Designing a minibinder against a bacterial peroxidase

Target sequence: MVSALQADYRTAPITEPERVMLDYVAQLTCDATRITPQDHARLHEVGFDDQAILQITLIASWFNYINRVADALGVGRD

Starting binder: QLLISTYIAFKAAEKAETEEDIEEVTEIIVSLAREAIGLDDGSEDEEFDEFLQESALTLATTVLFIKSLN

Predicted starting complex, target first:
């Protein structure tokens, strides 16, 4: 399951809650200032409580953070 | 890629229950981060690798701590 999702996310059998979560992560990555209470309500509707939303937000933000740090320091170039 | 990494890390953390599981979650997060930034297995930047490991451990610890507050 994990490897299949890594290789071909778009064809993996994902549930509606998983799709809602990924949409949230995409918005957070693109422009976090556009996240609204309605986005949180959507996550709640599909079963994510406030603690899960915090966990997802921290993880997604960390990957954005590490990508920016690596880019700024030139790590991984060449 | 970032979406996939977040999903994988969240699912791993969701299953984790013990301090030993923190190490497993950390290793998953480090592996995902190295792939995302394009590090190969032959990387010689030990200071960055140490930073990455410590930062990922801090994240995994925090995520599991939040889970334990229930």
């Amino acid at each position: 399951m994990v490897s299949a999702l890594q290789a071909d996310y778009r064809t993996a059998p994902i549930t509606e809650p998983e799709r809602v979560m990924l949409d949230y992560v995409a918005q957070l990555t693109c422009d976090a200032t556009r996240i609204t209470p309605q986005d949180h309500a959507r996550l709640h509707e599909v079963g994510f409580d406030d603690q899960a939303i915090l966990q997802i937000t921290l993880i997604a933000s960390w990957f954005n953070y590490i990508n920016r740090v690596a880019d700024a320091l030139g790590v991984g170039r060449d | 890629q970032l979406l996939i990494s977040t999903y994988i890390a969240f699912k791993a953390a969701e299953k984790a229950e013990t301090e030993e599981d923190i190490e497993e979650v950390t290793e998953i997060i480090v592996s995902l981060a190295r792939e995302a930034i394009g590090l190969d297995d032959g990387s010689e930047d030990e200071e960055f690798d140490e930073f990455l490991q410590e930062s990922a451990l801090t994240l995994a610890t925090t995520v599991l701590f939040i889970k334990s507050l229930n």

The target site was largely helical and hydrophobic. Helix 1 of the 70-residue binder lay against target residues including Y9, E18, V25, I59 and F63. Helices 2 and 3 gathered around target W62, and helix 3 stretched from target Q51 to V75. Every structure and outcome here came from computer prediction, and none was measured in a laboratory.

Each variant was built on the current lead, initially the starting binder, and compared with it. Substitutions always refer to the binder.

1. For the I4A/I29P variant, predicted affinity declined. In helix 1, I4 had touched target L5, Q6 and Y9, whereas the smaller alanine reached only L5. P29 kept the contact with target W62 and added F63, but binder S55 no longer rested against W62. Either substitution could have contributed, and neither was kept.

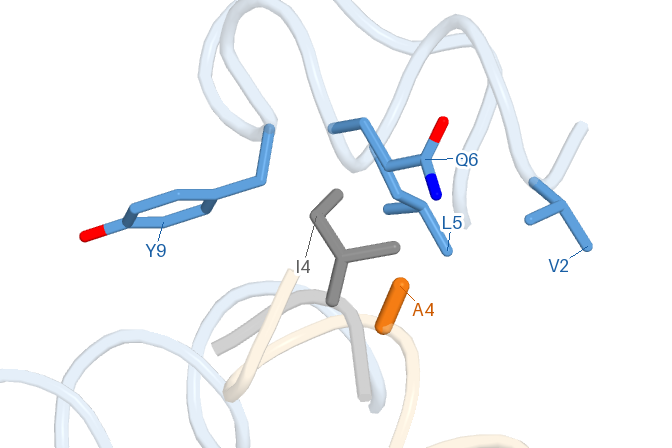
I4A near target V2, L5, Q6 and Y9, with the old side chain gray, the new one orange and target residues blue. Each close-up shows one of several predicted models, with close polar atoms joined by dashes; the description keeps to bonds found in a majority of the models.

2. L2I/A9S was modelled as a probably neutral change. Isoleucine, an isomer of leucine, met the same target residues, F63 and N64. A9 had only grazed target I59 and F63, and the similarly small serine settled against I59. The lead was unchanged.

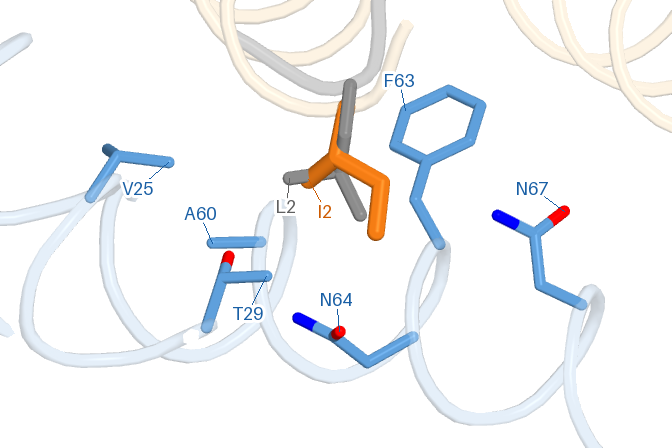
L2I beside target F63 and N64.

3. Versus the current lead, A56L/L69K was predicted to be a far weaker binder. A56, in helix 3, had sat against target W62, but leucine made no lasting target contact, and binder V63 lost target I59. Position 69 only brushed target Q51 with either side chain. Crowding at position 56 was a plausible cause, though it was not tested alone. Both substitutions were dropped.

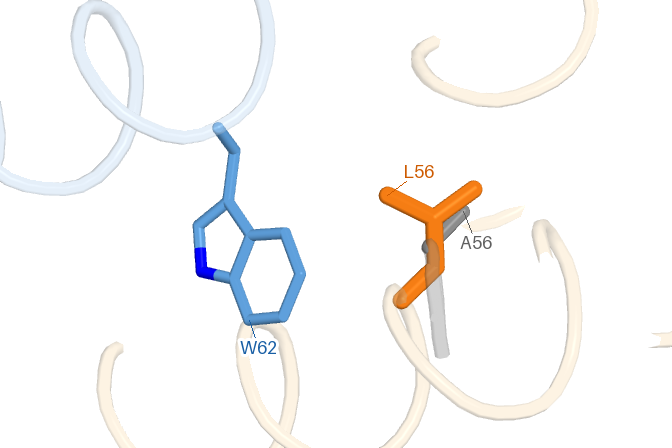
A56L beside target W62.

4. For I29P alone, the model expected binding to fall. As in variant 1, proline touched target W62 and F63 while binder S55 lost its packing against W62. Proline lacks a backbone NH for helical hydrogen bonding, so it may have distorted helix 2. It was rejected, and could by itself have explained the earlier decline.

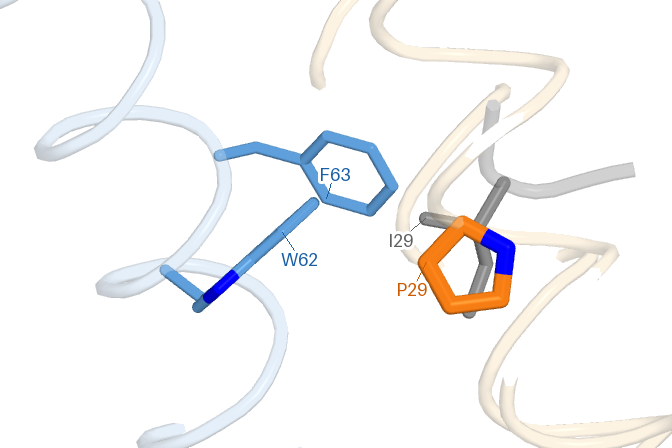
I29P beside target W62 and F63.

5. The L32S/A33F variant's predicted affinity was about the same as the lead's. Serine nearly gave up the contact that L32 had made with target F63. Meanwhile, phenylalanine traded alanine's contact with target W62 for F63, I66 and N67. The new ring may have compensated for the lost leucine, but the pair was not adopted.

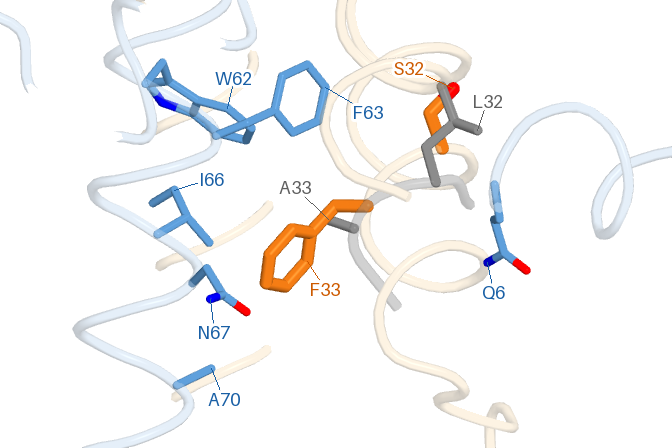
L32S/A33F near target W62, F63, I66 and N67.

6. The forecast for T6I/L59T was likely worse binding. Position 6 kept target V25 and A60 but exchanged I59 for F63. In helix 3, L59 had spanned target L58, I59 and W62, whereas threonine reached only W62, to which it formed a hydrogen bond. That bond apparently did not repay the lost hydrophobic cover, and the lead stood.

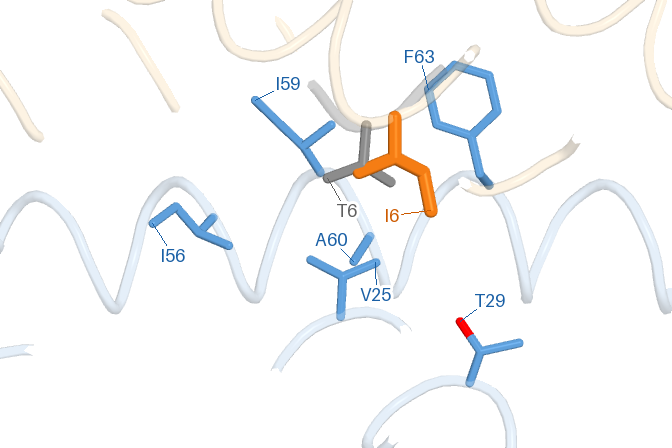
T6I among target V25, I59, A60 and F63.

7. For the Q1S/I4M variant, predicted affinity improved. Neither residue at position 1 held a target contact. M4 kept only target Y9, releasing L5 and Q6, while binder L3 gained target L22 and binder I66 gained a backbone hydrogen bond with target Q51. The binder may have seated itself better, though neither substitution could be credited alone. This variant became the current lead.

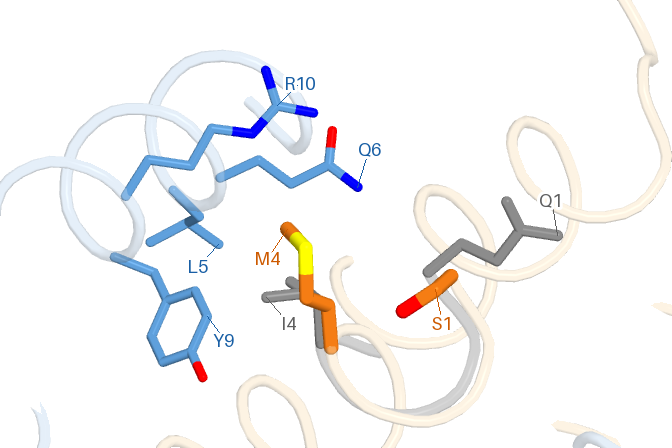
Q1S/I4M near target L5, Q6, Y9 and R10.

8. F10Y was modelled as probably making no difference. Tyrosine retained phenylalanine's contacts with target F48, Q55, I56 and I59, but not M21 and A52. This mostly hydrophobic pocket seemed to tolerate the added hydroxyl without rewarding it, and F10 stayed.

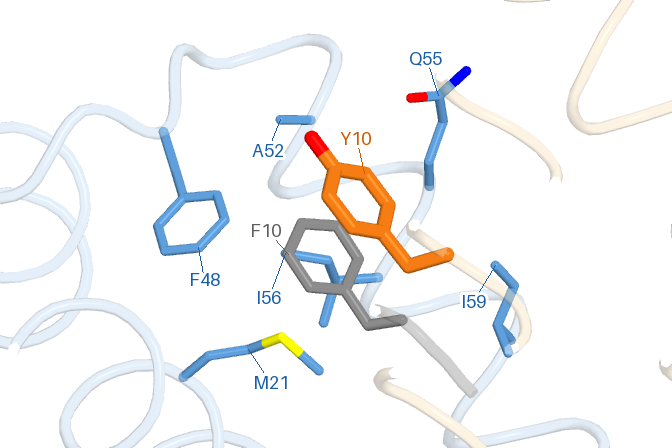
F10Y among target M21, F48, A52, Q55, I56 and I59.

9. Against the current lead, I29V/L52F was predicted to be the weaker binder. Valine still touched target W62. L52 had bridged target W62 and I66, but phenylalanine reached only I66. Farther away, binder L3 lost target L22 and binder M4 lost target Y9. Resizing these side chains may have shifted the helices, and the pair was discarded.

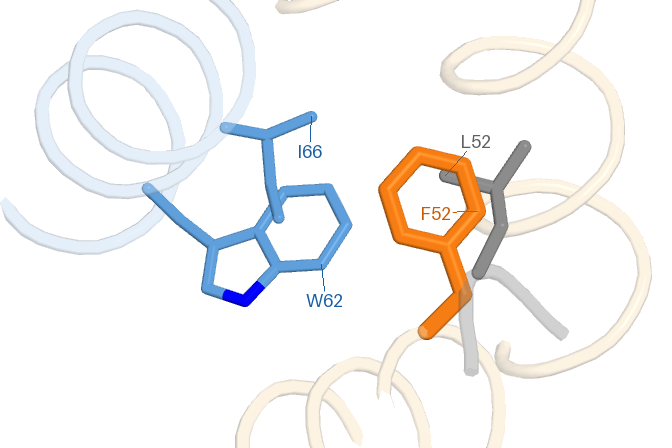
L52F beside target W62 and I66.

10. For L39F, the model expected binding to hold. Both side chains at this loop position rested on target V75, which binder I37 now touched as well. The larger ring found no new partner, which may be why it offered no advantage. L39 was retained.

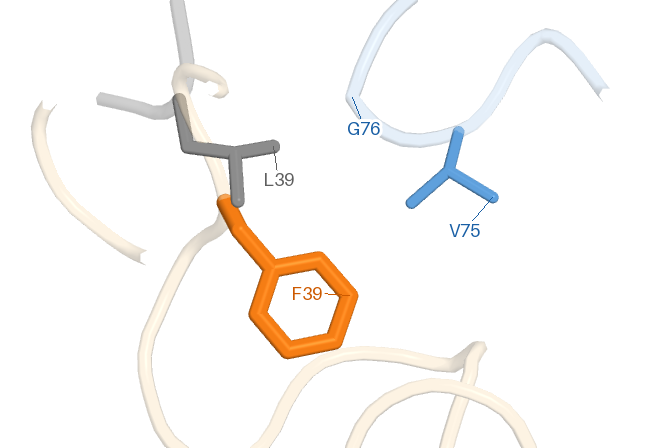
L39F near target V75 and G76.

11. The E35R variant's computed affinity matched the lead's. E35, in helix 2, had hydrogen-bonded to target Q6 in the starting design but had no stable partner in the current lead, and arginine found none either. Charge seemed unimportant here, and binder M4 lost target Y9 at no evident cost. The substitution was not kept.

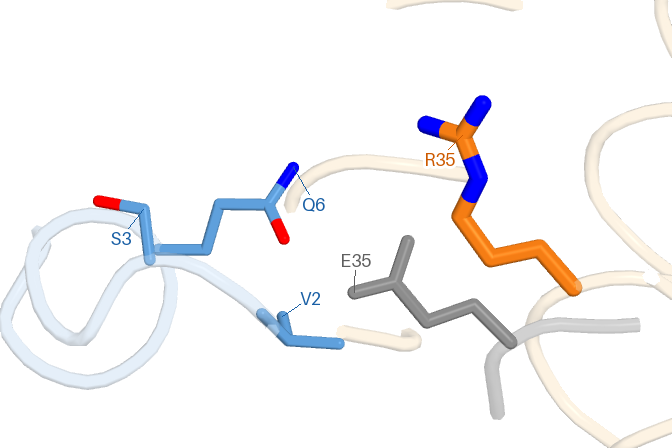
E35R near target V2, S3 and Q6.

12. For L32W, the prediction was likely worse binding. Tryptophan, like leucine, touched only target F63. Elsewhere, binder M4 lost target Y9 and binder I66 lost its backbone hydrogen bond with target Q51. The bulky indole may have nudged the binder out of position, so L32 remained.

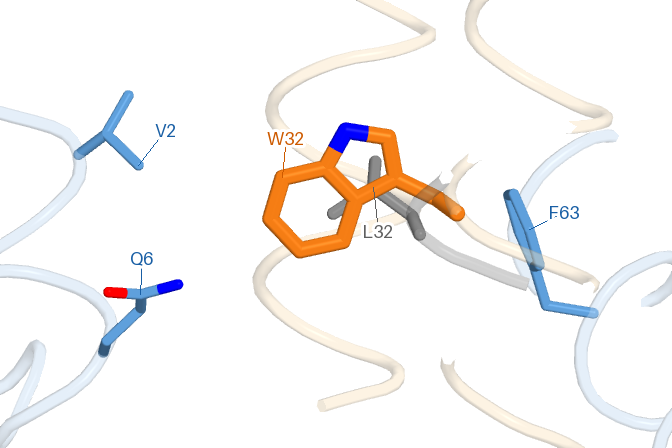
L32W near target V2, Q6 and F63.

13. For the A9L/K67M variant, predicted affinity dropped sharply. L9 added target I59 to alanine's contact with F63, and M67 leaned on target Q55, which lysine had only skimmed. However, binder L59 lost target L58 and I59, and the backbone hydrogen bond with target Q51 disappeared. Leucine may have wedged helix 3 away where the smaller alanine and serine had fitted, although its effect was not isolated. Neither substitution was carried forward.

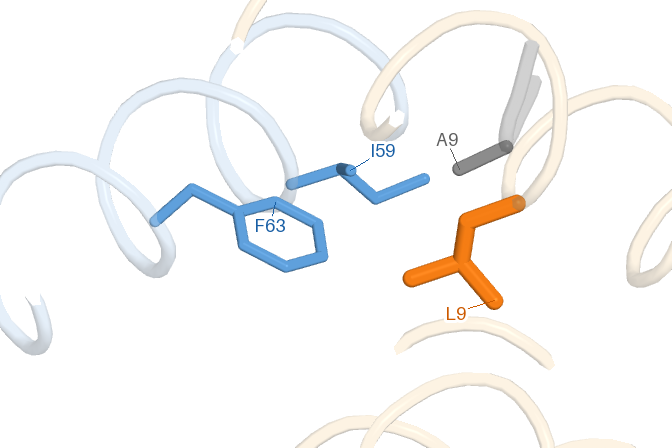
A9L beside target I59 and F63.

14. Y7L was modelled as a probably better binder. Y7, in helix 1, had touched target Y9, E18 and M21 and hydrogen-bonded to E18. Leucine kept the packing with E18 and M21, and binder K11, one helical turn along, formed a salt bridge with E18. Removing the tyrosine plausibly freed the carboxylate for a charged partner. This variant became the current lead.

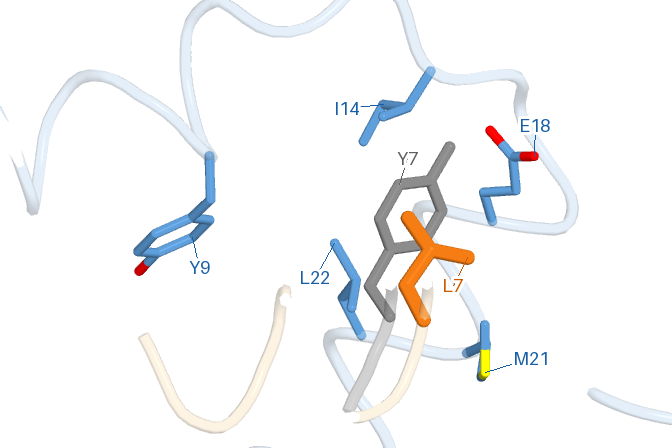
Y7L near target Y9, E18, M21 and L22.

15. Compared with the current lead, S1A/L3H was predicted to bind more weakly. Position 1 again made no lasting contact. L3 had covered target Y9, L22, V25 and A26, whereas histidine reached only L22 and V25, and neighboring binder residues rearranged their contacts. A polar ring probably suited this hydrophobic patch less well. The pair was set aside.

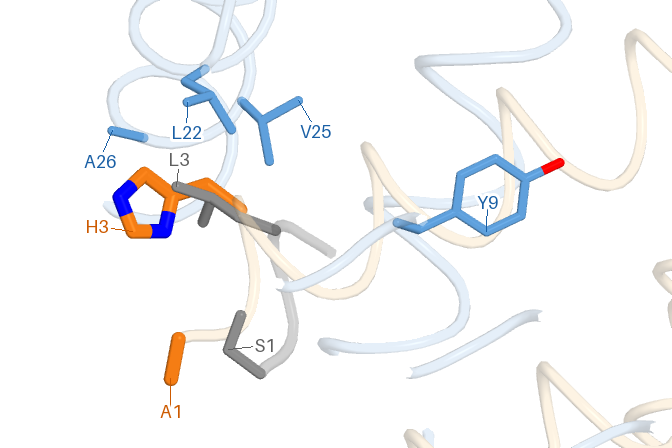
S1A/L3H near target Y9, L22, V25 and A26.

16. For L2I/D45Y, the model expected binding to rise. I2 preserved the contacts with target F63 and N64, and binder I29 gained F63. D45, in the loop before helix 3, had made no stable target contact, but tyrosine lay against target V75 and G76 and hydrogen-bonded to the backbone of G74. Since L2I had appeared in neutral variant 2, tyrosine was the likelier contributor, though it was never tested alone. Both substitutions entered the lead.

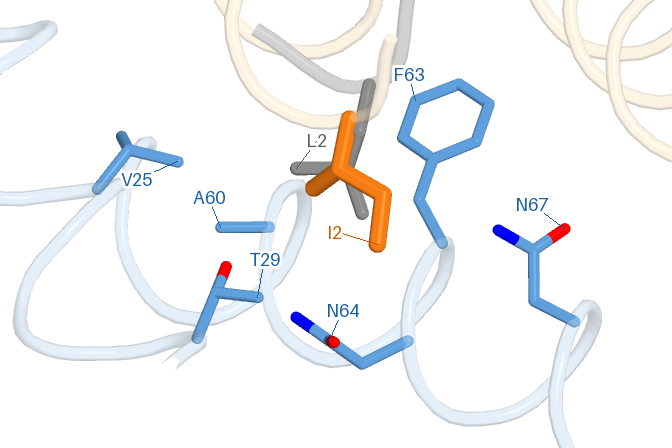
L2I beside target F63 and N64.

17. The E44K/F51H variant's predicted affinity was level with the lead's. K44 formed a salt bridge with target D78, where glutamate had had no partner. H51 hydrogen-bonded to target Y65 but gave up phenylalanine's contact with target I66, and binder S55 lost its packing against target W62. Polar gains may have offset packing losses, and the lead was unchanged.

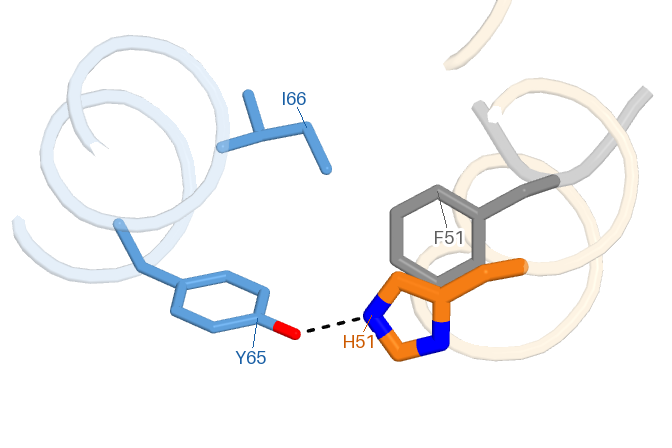
F51H beside target Y65 and I66.

The best design was variant 16, carrying Q1S/L2I/I4M/Y7L/D45Y. It was predicted to bind far better than the starting design, with a confidently modelled interface.

Final binder: SILMSTLIAFKAAEKAETEEDIEEVTEIIVSLAREAIGLDDGSEYEEFDEFLQESALTLATTVLFIKSLN

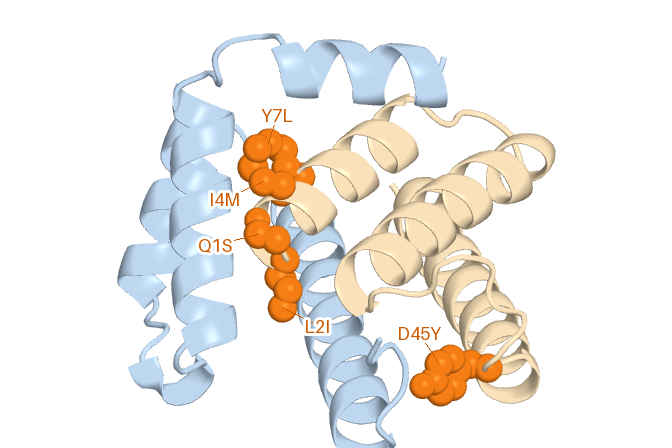
The final complex, with the target pale blue, the binder pale orange and side chains that differ from the start as orange spheres.

Overall, the predictions favored hydrophobic side chains of the right size. Binder I29, L52, A56 and L59 surrounded target W62, with S55 supplying a hydrogen bond, while binder I2 and L32 covered target F63. Helix 1 did best with leucine at 3 against target L22, V25 and A26, and with an aromatic ring at 10 near target I56 and I59. At the edges, the predictions favored leucine at 7, with binder K11 pairing with target E18, and designs carrying methionine at 4 and tyrosine at 45, the latter reaching target G74 to G76.

They disfavored proline at 29 and tryptophan at 32. With less certainty, because these substitutions came in pairs, they also argued against enlarging the alanines at 9 and 56, placing phenylalanine at 52, or making positions 3 and 59 polar. New contacts generally brought no predicted benefit when they came at the expense of the central hydrophobic packing.